The target is ADP-ribosylation/crystallin J1 from Hymenobacter: MRHEPSALLLYWPVDQQELDLIAASGWLEFPPRLPEQPSFCPMLQEAYAAQLARSWDNAGAGVAYVLRFAVDAEYAACFPVRSSIGGLEQQSFCVPAEELPDFNQQLLGQIEIVAMVEVA

The starting minibinder has 90 residues: SERERAARRRLIMLVRRIVRRLYRRGLQEEIERIRRLRRRRYPRDPEELKEFIRAVIEAAEPEEAPELLEIFRELYGDDEEVEEVLRELQ

Here is the predicted structure of the unmutated complex.
């Protein structure tokens, strides 16, 4: 019997369309990336995800959501962390798109909505 | 333990290398075999664990197999049925 794995909390901003796909999965999976999207890069900070969601150019008023989810920490340690200009407060974790199905298998529990953000 | 955590991280990296290589070669059926047998948390079924070990070793390059066998033995070698599979694959 193995011990429960350690968890890393991550955050991902979504529009309504992606939220609906996640909801359709039972809040268990992120959908595949589009062909032009080489990676899936969730953020380590909720505020960073919210900031990115506010900056979206949606061609009008809209609503974005910040999701929170947990992933197995040992698995997550195998991927690079990148920092934006904000340094340790603006970090993302990057998974190659072809590995997202494997990443989804490492999610711990359900993906949760933790914020709703009005897009300018 | 720290030794067990390090072995698990190394296993994850080697399996990722294998899957990336299979992806580049277009070997989707082999990728799906490994994915179906992988666990989100812990192995629940000894038979699925044994088949996962076989799938990984069969997909590995010859130079990768010795390290993978040692890692699998480190993580799961106290199970006699797993050890039997590891001996068969050497």
């Amino acid at each position: 019997m193995r011990h429960e794995p350690s968890a890393l909390l991550l955050y991902w901003p979504v529009d309504q369309q992606e939220l609906d796909l996640i909801a359709a999965s039972g809040w268990l999976e992120f959908p595949p990336r589009l062909p032009e999207q080489p990676s899936f890069c969730p953020m380590l900070q909720e505020a960073y995800a919210a900031q990115l969601a506010r900056s979206w150019d949606n061609a009008g008023a809209g609503v974005a959501y910040v999701l929170r989810f947990a992933v197995d920490a040992e698995y997550a340690a195998c991927f690079p962390v990148r920092s934006s200009i904000g340094g340790l407060e603006q970090q993302s974790f990057c998974v190659p798109a072809e590995e997202l199905p494997d990443f989804n298998q490492q999610l711990l529990g359900q993906i949760e909505i933790v914020a709703m953000v009005e897009v300018a | 333990s720290e030794r067990e955590r390090a072995a698990r991280r190394r296993l994850i990296m080697l399996v990722r290398r294998i899957v990336r290589r299979l992806y580049r070669r277009g070997l989707q059926e082999e990728i799906e075999r490994i994915r179906r047998l992988r666990r989100r948390r812990y192995p629940r079924d000894p038979e699925e664990l044994k088949e996962f070990i076989r799938a990984v070793i069969e997909a590995a390059e010859p130079e990768e197999a010795p390290e993978l066998l040692e890692i699998f033995r480190e993580l799961y070698g106290d199970d006699e049925e797993v050890e039997e599979v590891l001996r068969e694959l050497q």

The target site includes the helical residues Glu74, Tyr75, Cys78, Glu98, Glu99, Pro101, Asp102 and Asn104 to Gln106, along with loop residues such as His3, Pro5 and Phe79. All structures and effects here are predicted, and none comes from a measurement. Each design makes one or more swaps in the parent sequence, meaning the best binder so far.

Q: The starting binder has no reliable placement on the target, so its loop residue Tyr42 has no assignable contacts. What does Tyr42Glu do?

A: Predicted binding is reduced. The binder still has no settled position, so contacts cannot explain the cost of trading a ring for an acid.

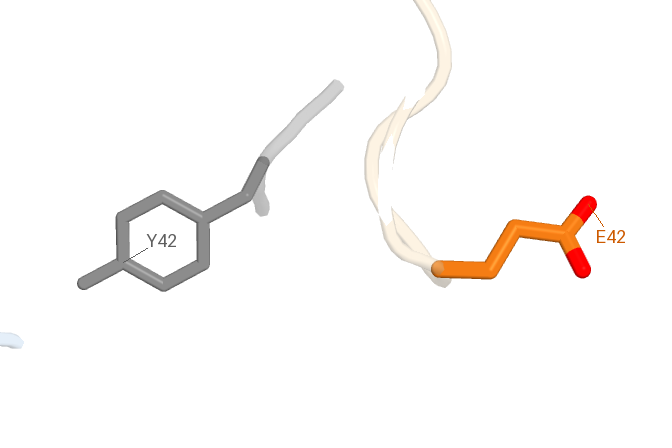
Tyr42Glu, with the old binder overlaid on the new pose and no target residue in range; close-ups show old side chains in gray, new ones in orange and target residues in blue. Only one of the repeated predictions is pictured each time, with dashes for its possible hydrogen bonds; some don't hold up in repeat predictions, and the text doesn't count them.

Q: Arg40, in the same loop, also has no assignable partner. How do Arg40Ala and Tyr42Thr fare together?

A: The pair is expected to hurt. Placement remains uncertain, and the effects of the two smaller side chains cannot be separated.

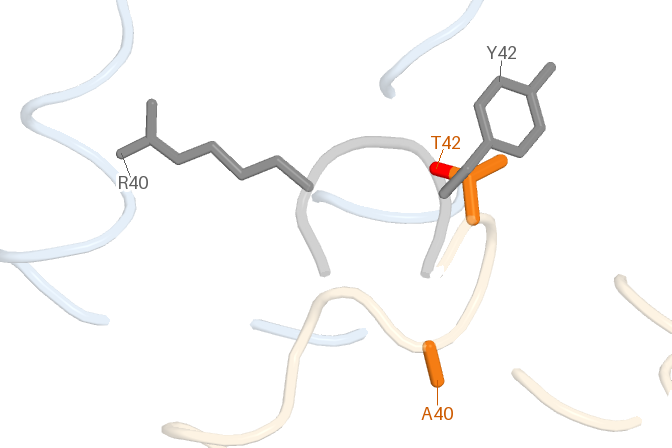
Arg40Ala and Tyr42Thr in overlay, with no target residue close enough to draw.

Q: Arg35Lys keeps a positive charge in helix 2, at a position with undefined contacts. What follows?

A: The swap is predicted to be deleterious. No dependable pose emerges to show why, and the start remains the parent sequence.

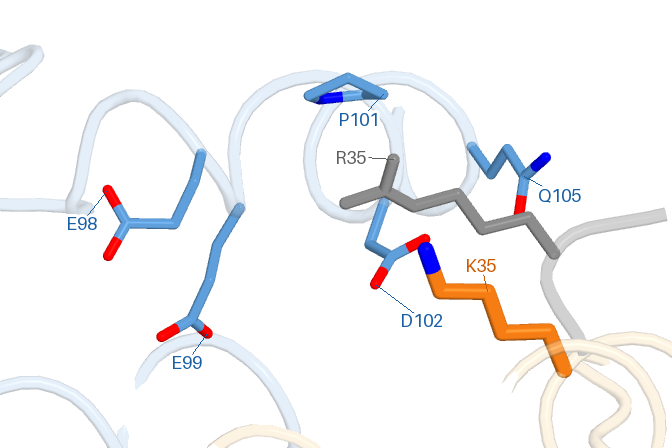
Arg35Lys with target Glu98, Glu99, Pro101, Asp102 and Gln105.

Q: Arg39Gly removes a loop side chain just after helix 2, again with no known partner. What is its effect?

A: It is expected to enhance affinity and is carried forward. The binder now has a defined pose, with Gly39 grazing target Gln105 and Gln106. Less bulk or a more flexible backbone may let the end of the helix approach the target.

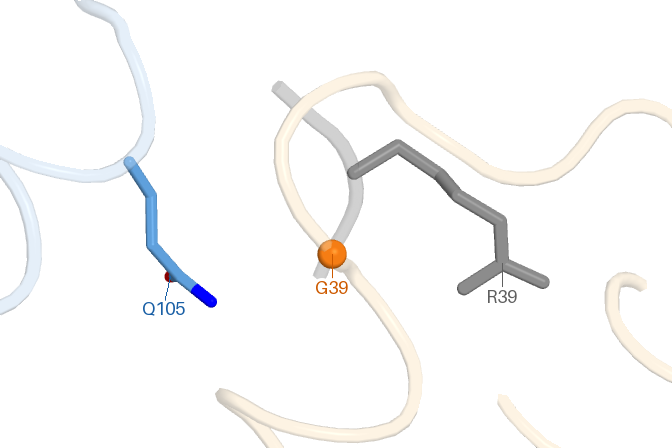
Arg39Gly with target Gln105.

Q: Arg38 in helix 2 lies against target Asp102, forms a salt bridge with it and hydrogen-bonds to Gln105. What does Arg38Lys do?

A: Predicted binding is greatly reduced, and the pose becomes uncertain. Lysine keeps the charge, so the likely loss is arginine's broad guanidinium group, which can engage two partners at once.

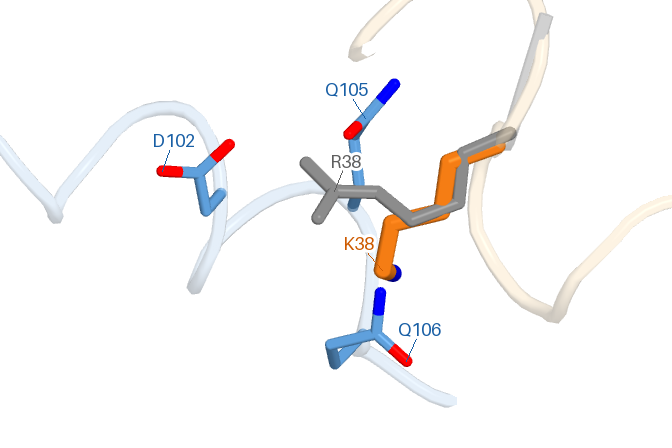
Arg38Lys overlaid on the parent pose, with target Asp102, Gln105 and Gln106.

Q: Arg35 rests on target Pro101 and Asp102, forms a salt bridge with Asp102 and hydrogen-bonds to the Glu98 backbone, while its own backbone bonds to Gln105. How does Arg35Leu fare?

A: It is predicted to be very harmful, leaving no reliable pose. Leucine is hydrophobic and cannot make the side chain's polar bonds, which probably accounts for the loss.

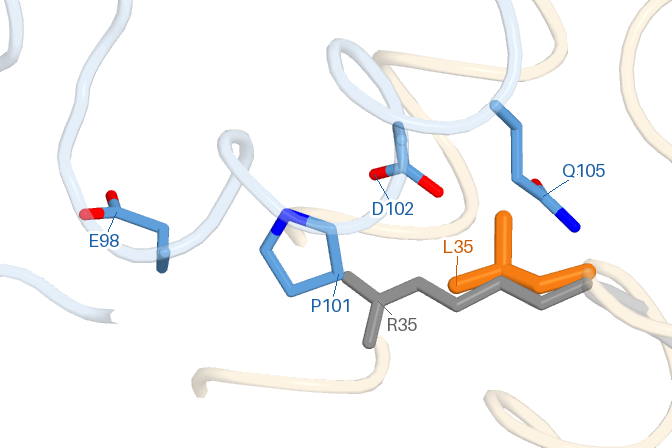
Arg35Leu overlaid on the parent pose, with target Glu98, Pro101, Asp102 and Gln105.

Q: In helix 1, Arg8 forms a salt bridge with target Asp72. What comes of Arg8Lys?

A: This swap is expected to reduce affinity. The binder's placement becomes unclear, perhaps because lysine has less reach and fewer hydrogen-bond donors.

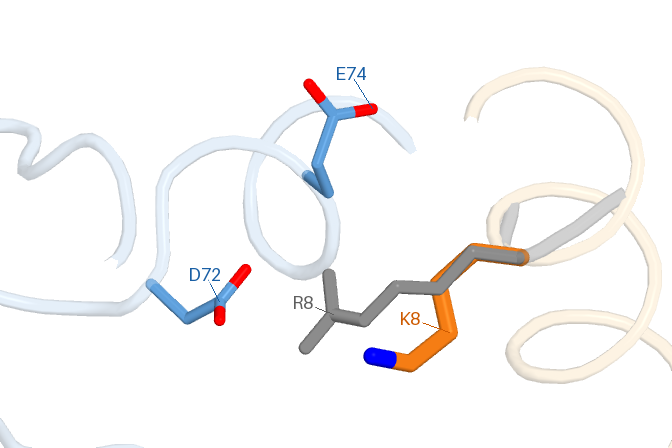
Arg8Lys overlaid on the parent pose, with target Asp72 and Glu74.

Q: The binder's loop residue Arg41 leans on target Pro5. What happens with Arg41Trp?

A: Predicted binding is sharply reduced, and the design cannot be placed with confidence. Aromatic rings often stack well on proline, but the rigid indole may not fit here, or the lost charge may matter.

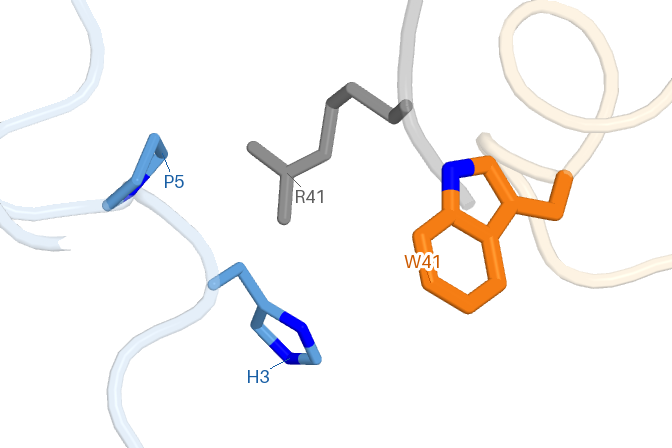
Arg41Trp overlaid on the parent pose, with target His3 and Pro5.

Q: Arg9 in helix 1 lies against target Glu74 and forms a salt bridge with it. What does Arg9Ile do?

A: It is predicted to be strongly beneficial and joins Gly39 in the parent sequence. Ile9 still contacts Glu74, without the salt bridge. Binder Arg5 now rests on Glu74 too, while Arg8 gives up Asp72 to contact and hydrogen-bond to target His3. A compact hydrophobic residue may relieve crowding among the arginines and let them settle better.

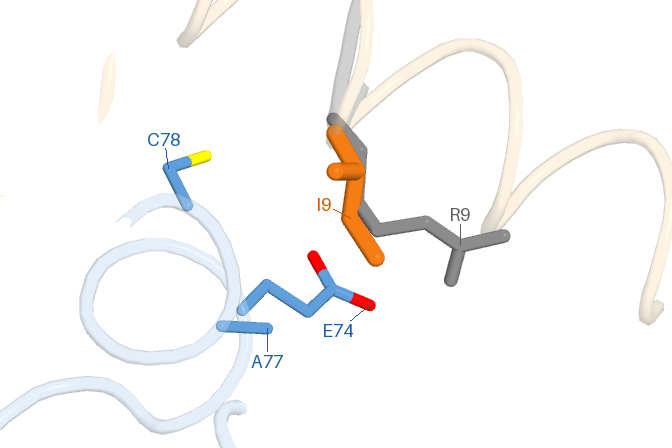
Arg9Ile with target Glu74, Ala77 and Cys78.

Q: Arg16 in helix 1 hydrogen-bonds to the backbone of target Cys78, contacts Phe79 and pairs with Glu99. Arg38 engages target Asp102 and Gln105. How do Arg16Tyr and Arg38Met fare together?

A: They are expected to hurt badly, and no clear pose remains. Removing a salt bridge from each helix is a plausible cause, though neither swap can be blamed alone.

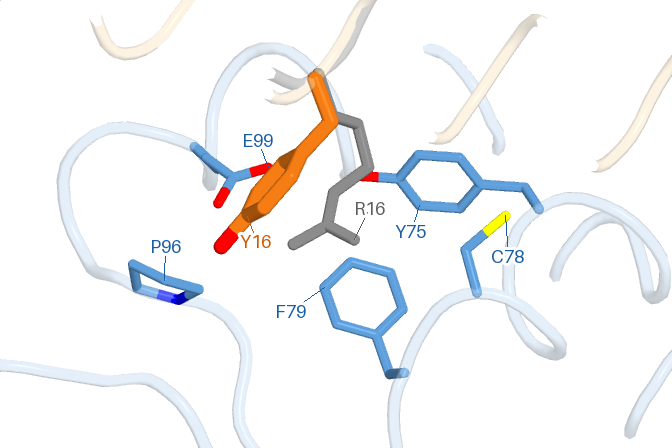
Arg16Tyr overlaid on the parent pose, with target Tyr75, Cys78, Phe79, Pro96 and Glu99.

Q: Val19 in helix 1 only brushes target Asp102. What is the effect of Val19Lys?

A: Predicted binding is greatly reduced, and the placement becomes unreliable. A lysine near an aspartate looks favorable, so the contacts do not explain this result.

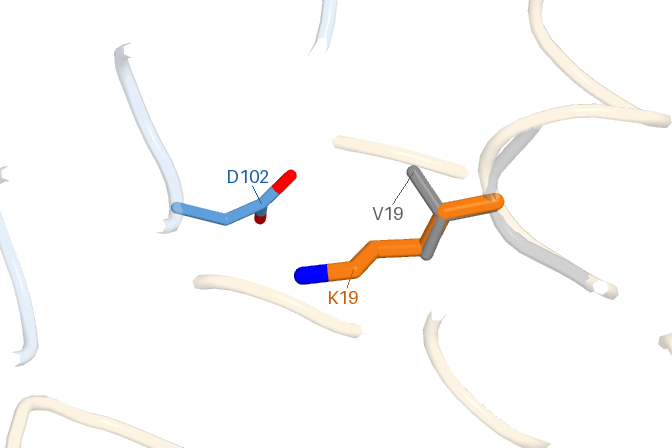
Val19Lys overlaid on the parent pose, with target Asp102.

Q: Arg35 still engages target Glu98, Pro101, Asp102 and Gln105. What does Arg35Tyr do?

A: The swap is predicted to be highly deleterious, with no settled pose. Tyrosine can donate a hydrogen bond but carries no charge, so it probably cannot stand in for arginine beside Asp102.

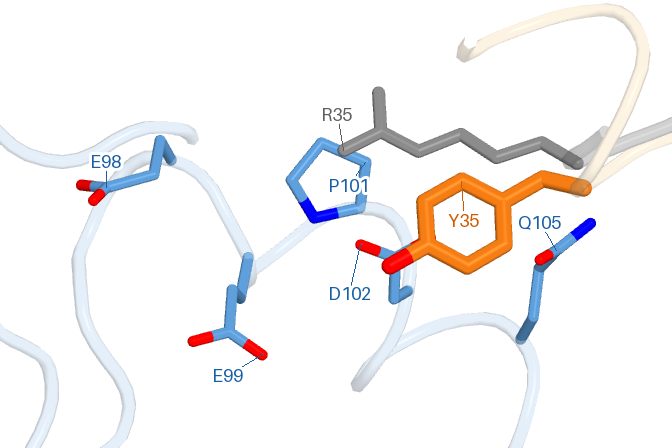
Arg35Tyr overlaid on the parent pose, with target Glu98, Glu99, Pro101, Asp102 and Gln105.

Q: Glu4, early in helix 1, makes a glancing contact with target Met1. What follows from Glu4Asp?

A: Predicted binding is essentially unchanged, and the parent sequence keeps Glu4. The shorter aspartate has no persistent target contact, suggesting that this position contributes little.

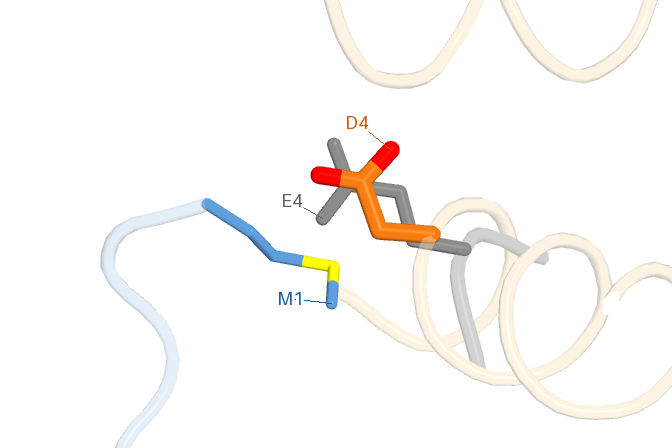
Glu4Asp with target Met1.

Q: Val19 brushes target Asp102, and Tyr23, one helical turn along, rests on target Glu98. How do Val19Lys and Tyr23Arg fare together?

A: The pair is expected to help, and both swaps enter the parent sequence. Lys19 lies against Asp102 in a salt bridge, while Arg23 contacts Glu98 and hydrogen-bonds to its backbone. Binder Arg35 and Gly39 gain contacts with target Gln105, although Arg8, Arg16 and Arg20 each give up a contact. Since Val19Lys alone is predicted to be very harmful, Arg23 may hold the helix where lysine can reach Asp102. Tyr23Arg is not tested alone.

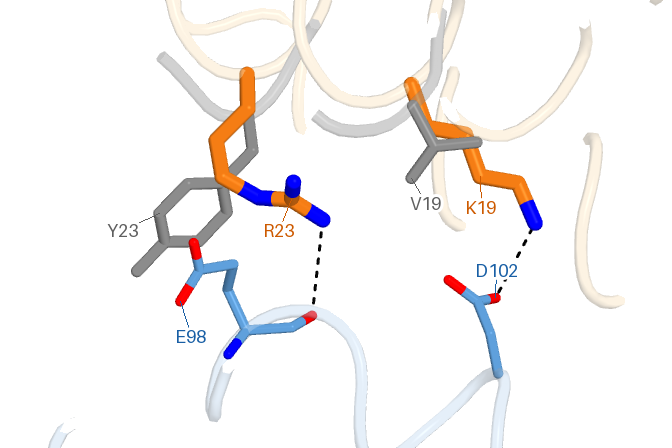
Val19Lys and Tyr23Arg with target Glu98 and Asp102.

Q: Lys19 now has both close contact and a salt bridge with target Asp102. What does Lys19Tyr do?

A: It is expected to reduce affinity. Tyr19 keeps the contact but loses the salt bridge. Charge pairing appears to be worth more than the new contacts of binder Arg8 with target Glu74 and of Arg40 with Gln105.

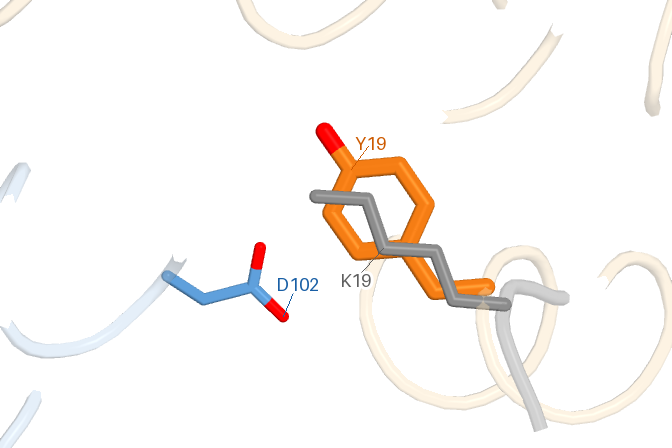
Lys19Tyr with target Asp102.

Q: Ile9 sits against target Glu74. What comes of Ile9Pro?

A: This design is predicted to bind far more weakly. Pro9 only skims target Cys78. Binder Arg5 loses its salt bridge to Glu74, and Arg8 and Gly39 lose their hydrogen bonds to His3 and Gln105. Proline lacks a backbone NH and probably distorts helix 1.

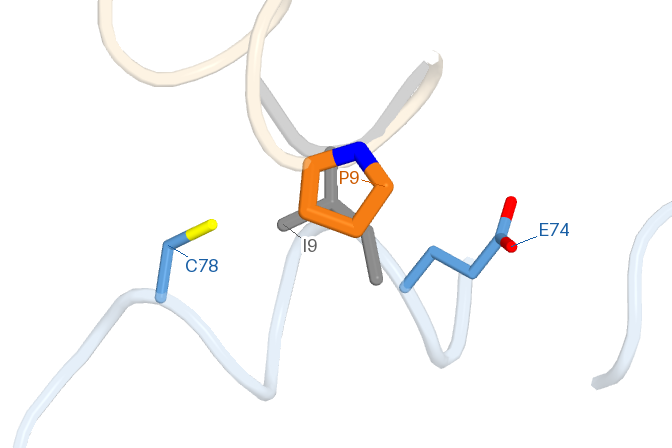
Ile9Pro with target Glu74 and Cys78.

Q: Ile9 contacts target Glu74, and loop residue Arg40 hydrogen-bonds to the backbone of target Asn104. What do Ile9Gly and Arg40Leu do together?

A: They are predicted to be very harmful. The binder shifts, leaving Gly9 just grazing target Cys78 and Leu40 just grazing Gln106. Binder Arg8, Arg38 and Gly39 all lose hydrogen bonds. Glycine may loosen the helix, and leucine cannot replace arginine's hydrogen bond, but their shares of the loss are unknown.

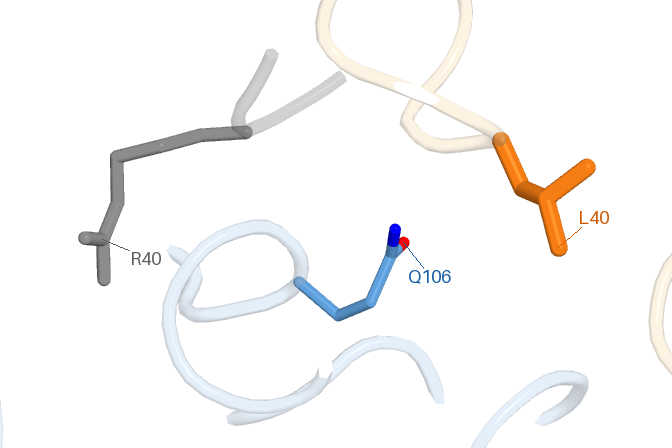
Arg40Leu, with the old binder overlaid on the new pose, beside target Gln106.

Q: Ile12 in helix 1 nestles against target Glu74, Tyr75 and Cys78, while Arg35 contacts target Pro101 and Gln105 and pairs with Asp102. How do Ile12Val and Arg35Gln fare?

A: Predicted binding is greatly reduced. Val12 no longer reaches Glu74, and Gln35 only rests on Gln105. Binder Arg5, Lys19 and Gly39 also lose interactions. The shorter side chains may loosen both parts of the interface, though this design isolates neither swap.

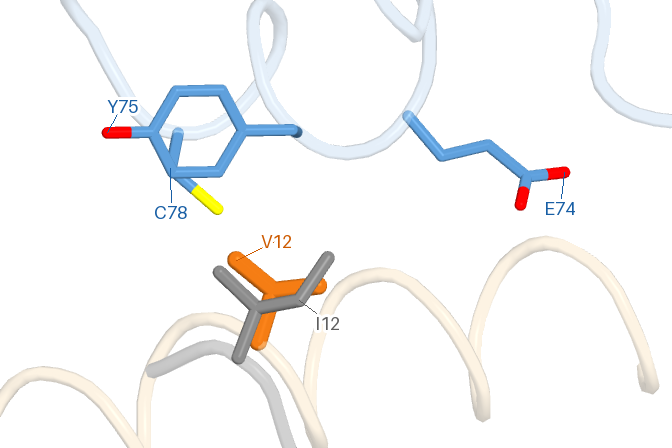
Ile12Val with target Glu74, Tyr75 and Cys78.

The best design carries Arg9Ile, Val19Lys, Tyr23Arg and Arg39Gly. Its interface is modelled with confidence, and its predicted binding is greatly improved over the start: SERERAARIRLIMLVRRIKRRLRRRGLQEEIERIRRLRGRRYPRDPEELKEFIRAVIEAAEPEEAPELLEIFRELYGDDEEVEEVLRELQ

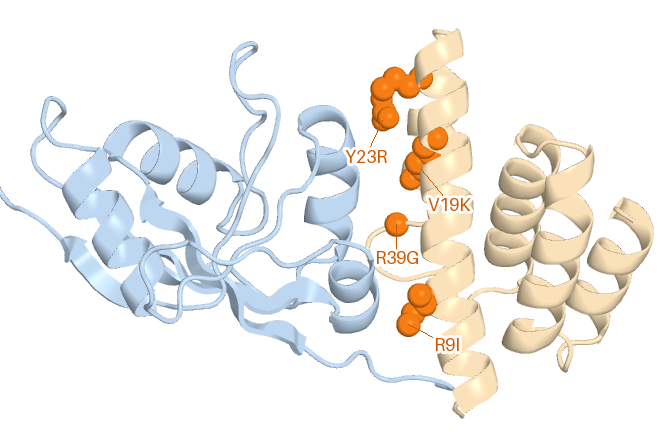
The whole final complex, with the target in pale blue, the binder in pale orange and side chains that differ from the start as orange spheres.

The predictions favor a binder that meets this target's acidic residues with long, positively charged side chains. Binder Arg5 and Arg8 pair with target Glu74, Arg16 with Glu99, and Lys19 and Arg35 with Asp102. Lys19 is favored only alongside Arg23, which bonds to the Glu98 backbone. Among these charges, binder Ile9, Ile12 and Met13 form a hydrophobic patch over target Glu74, Tyr75 and Cys78. At the end of helix 2, Arg38, a small Gly39 and Arg40 hydrogen-bond to target Gln106, Gln105 and Asn104, respectively.

The predictions argue against replacing binder Arg8, Arg35 or Arg38, even with lysine. They also disfavor tryptophan at position 41, tyrosine in place of Lys19, and proline, or possibly glycine, at position 9. More charge is not always better, since positions 9 and 39 both give improved predicted binding without their arginines.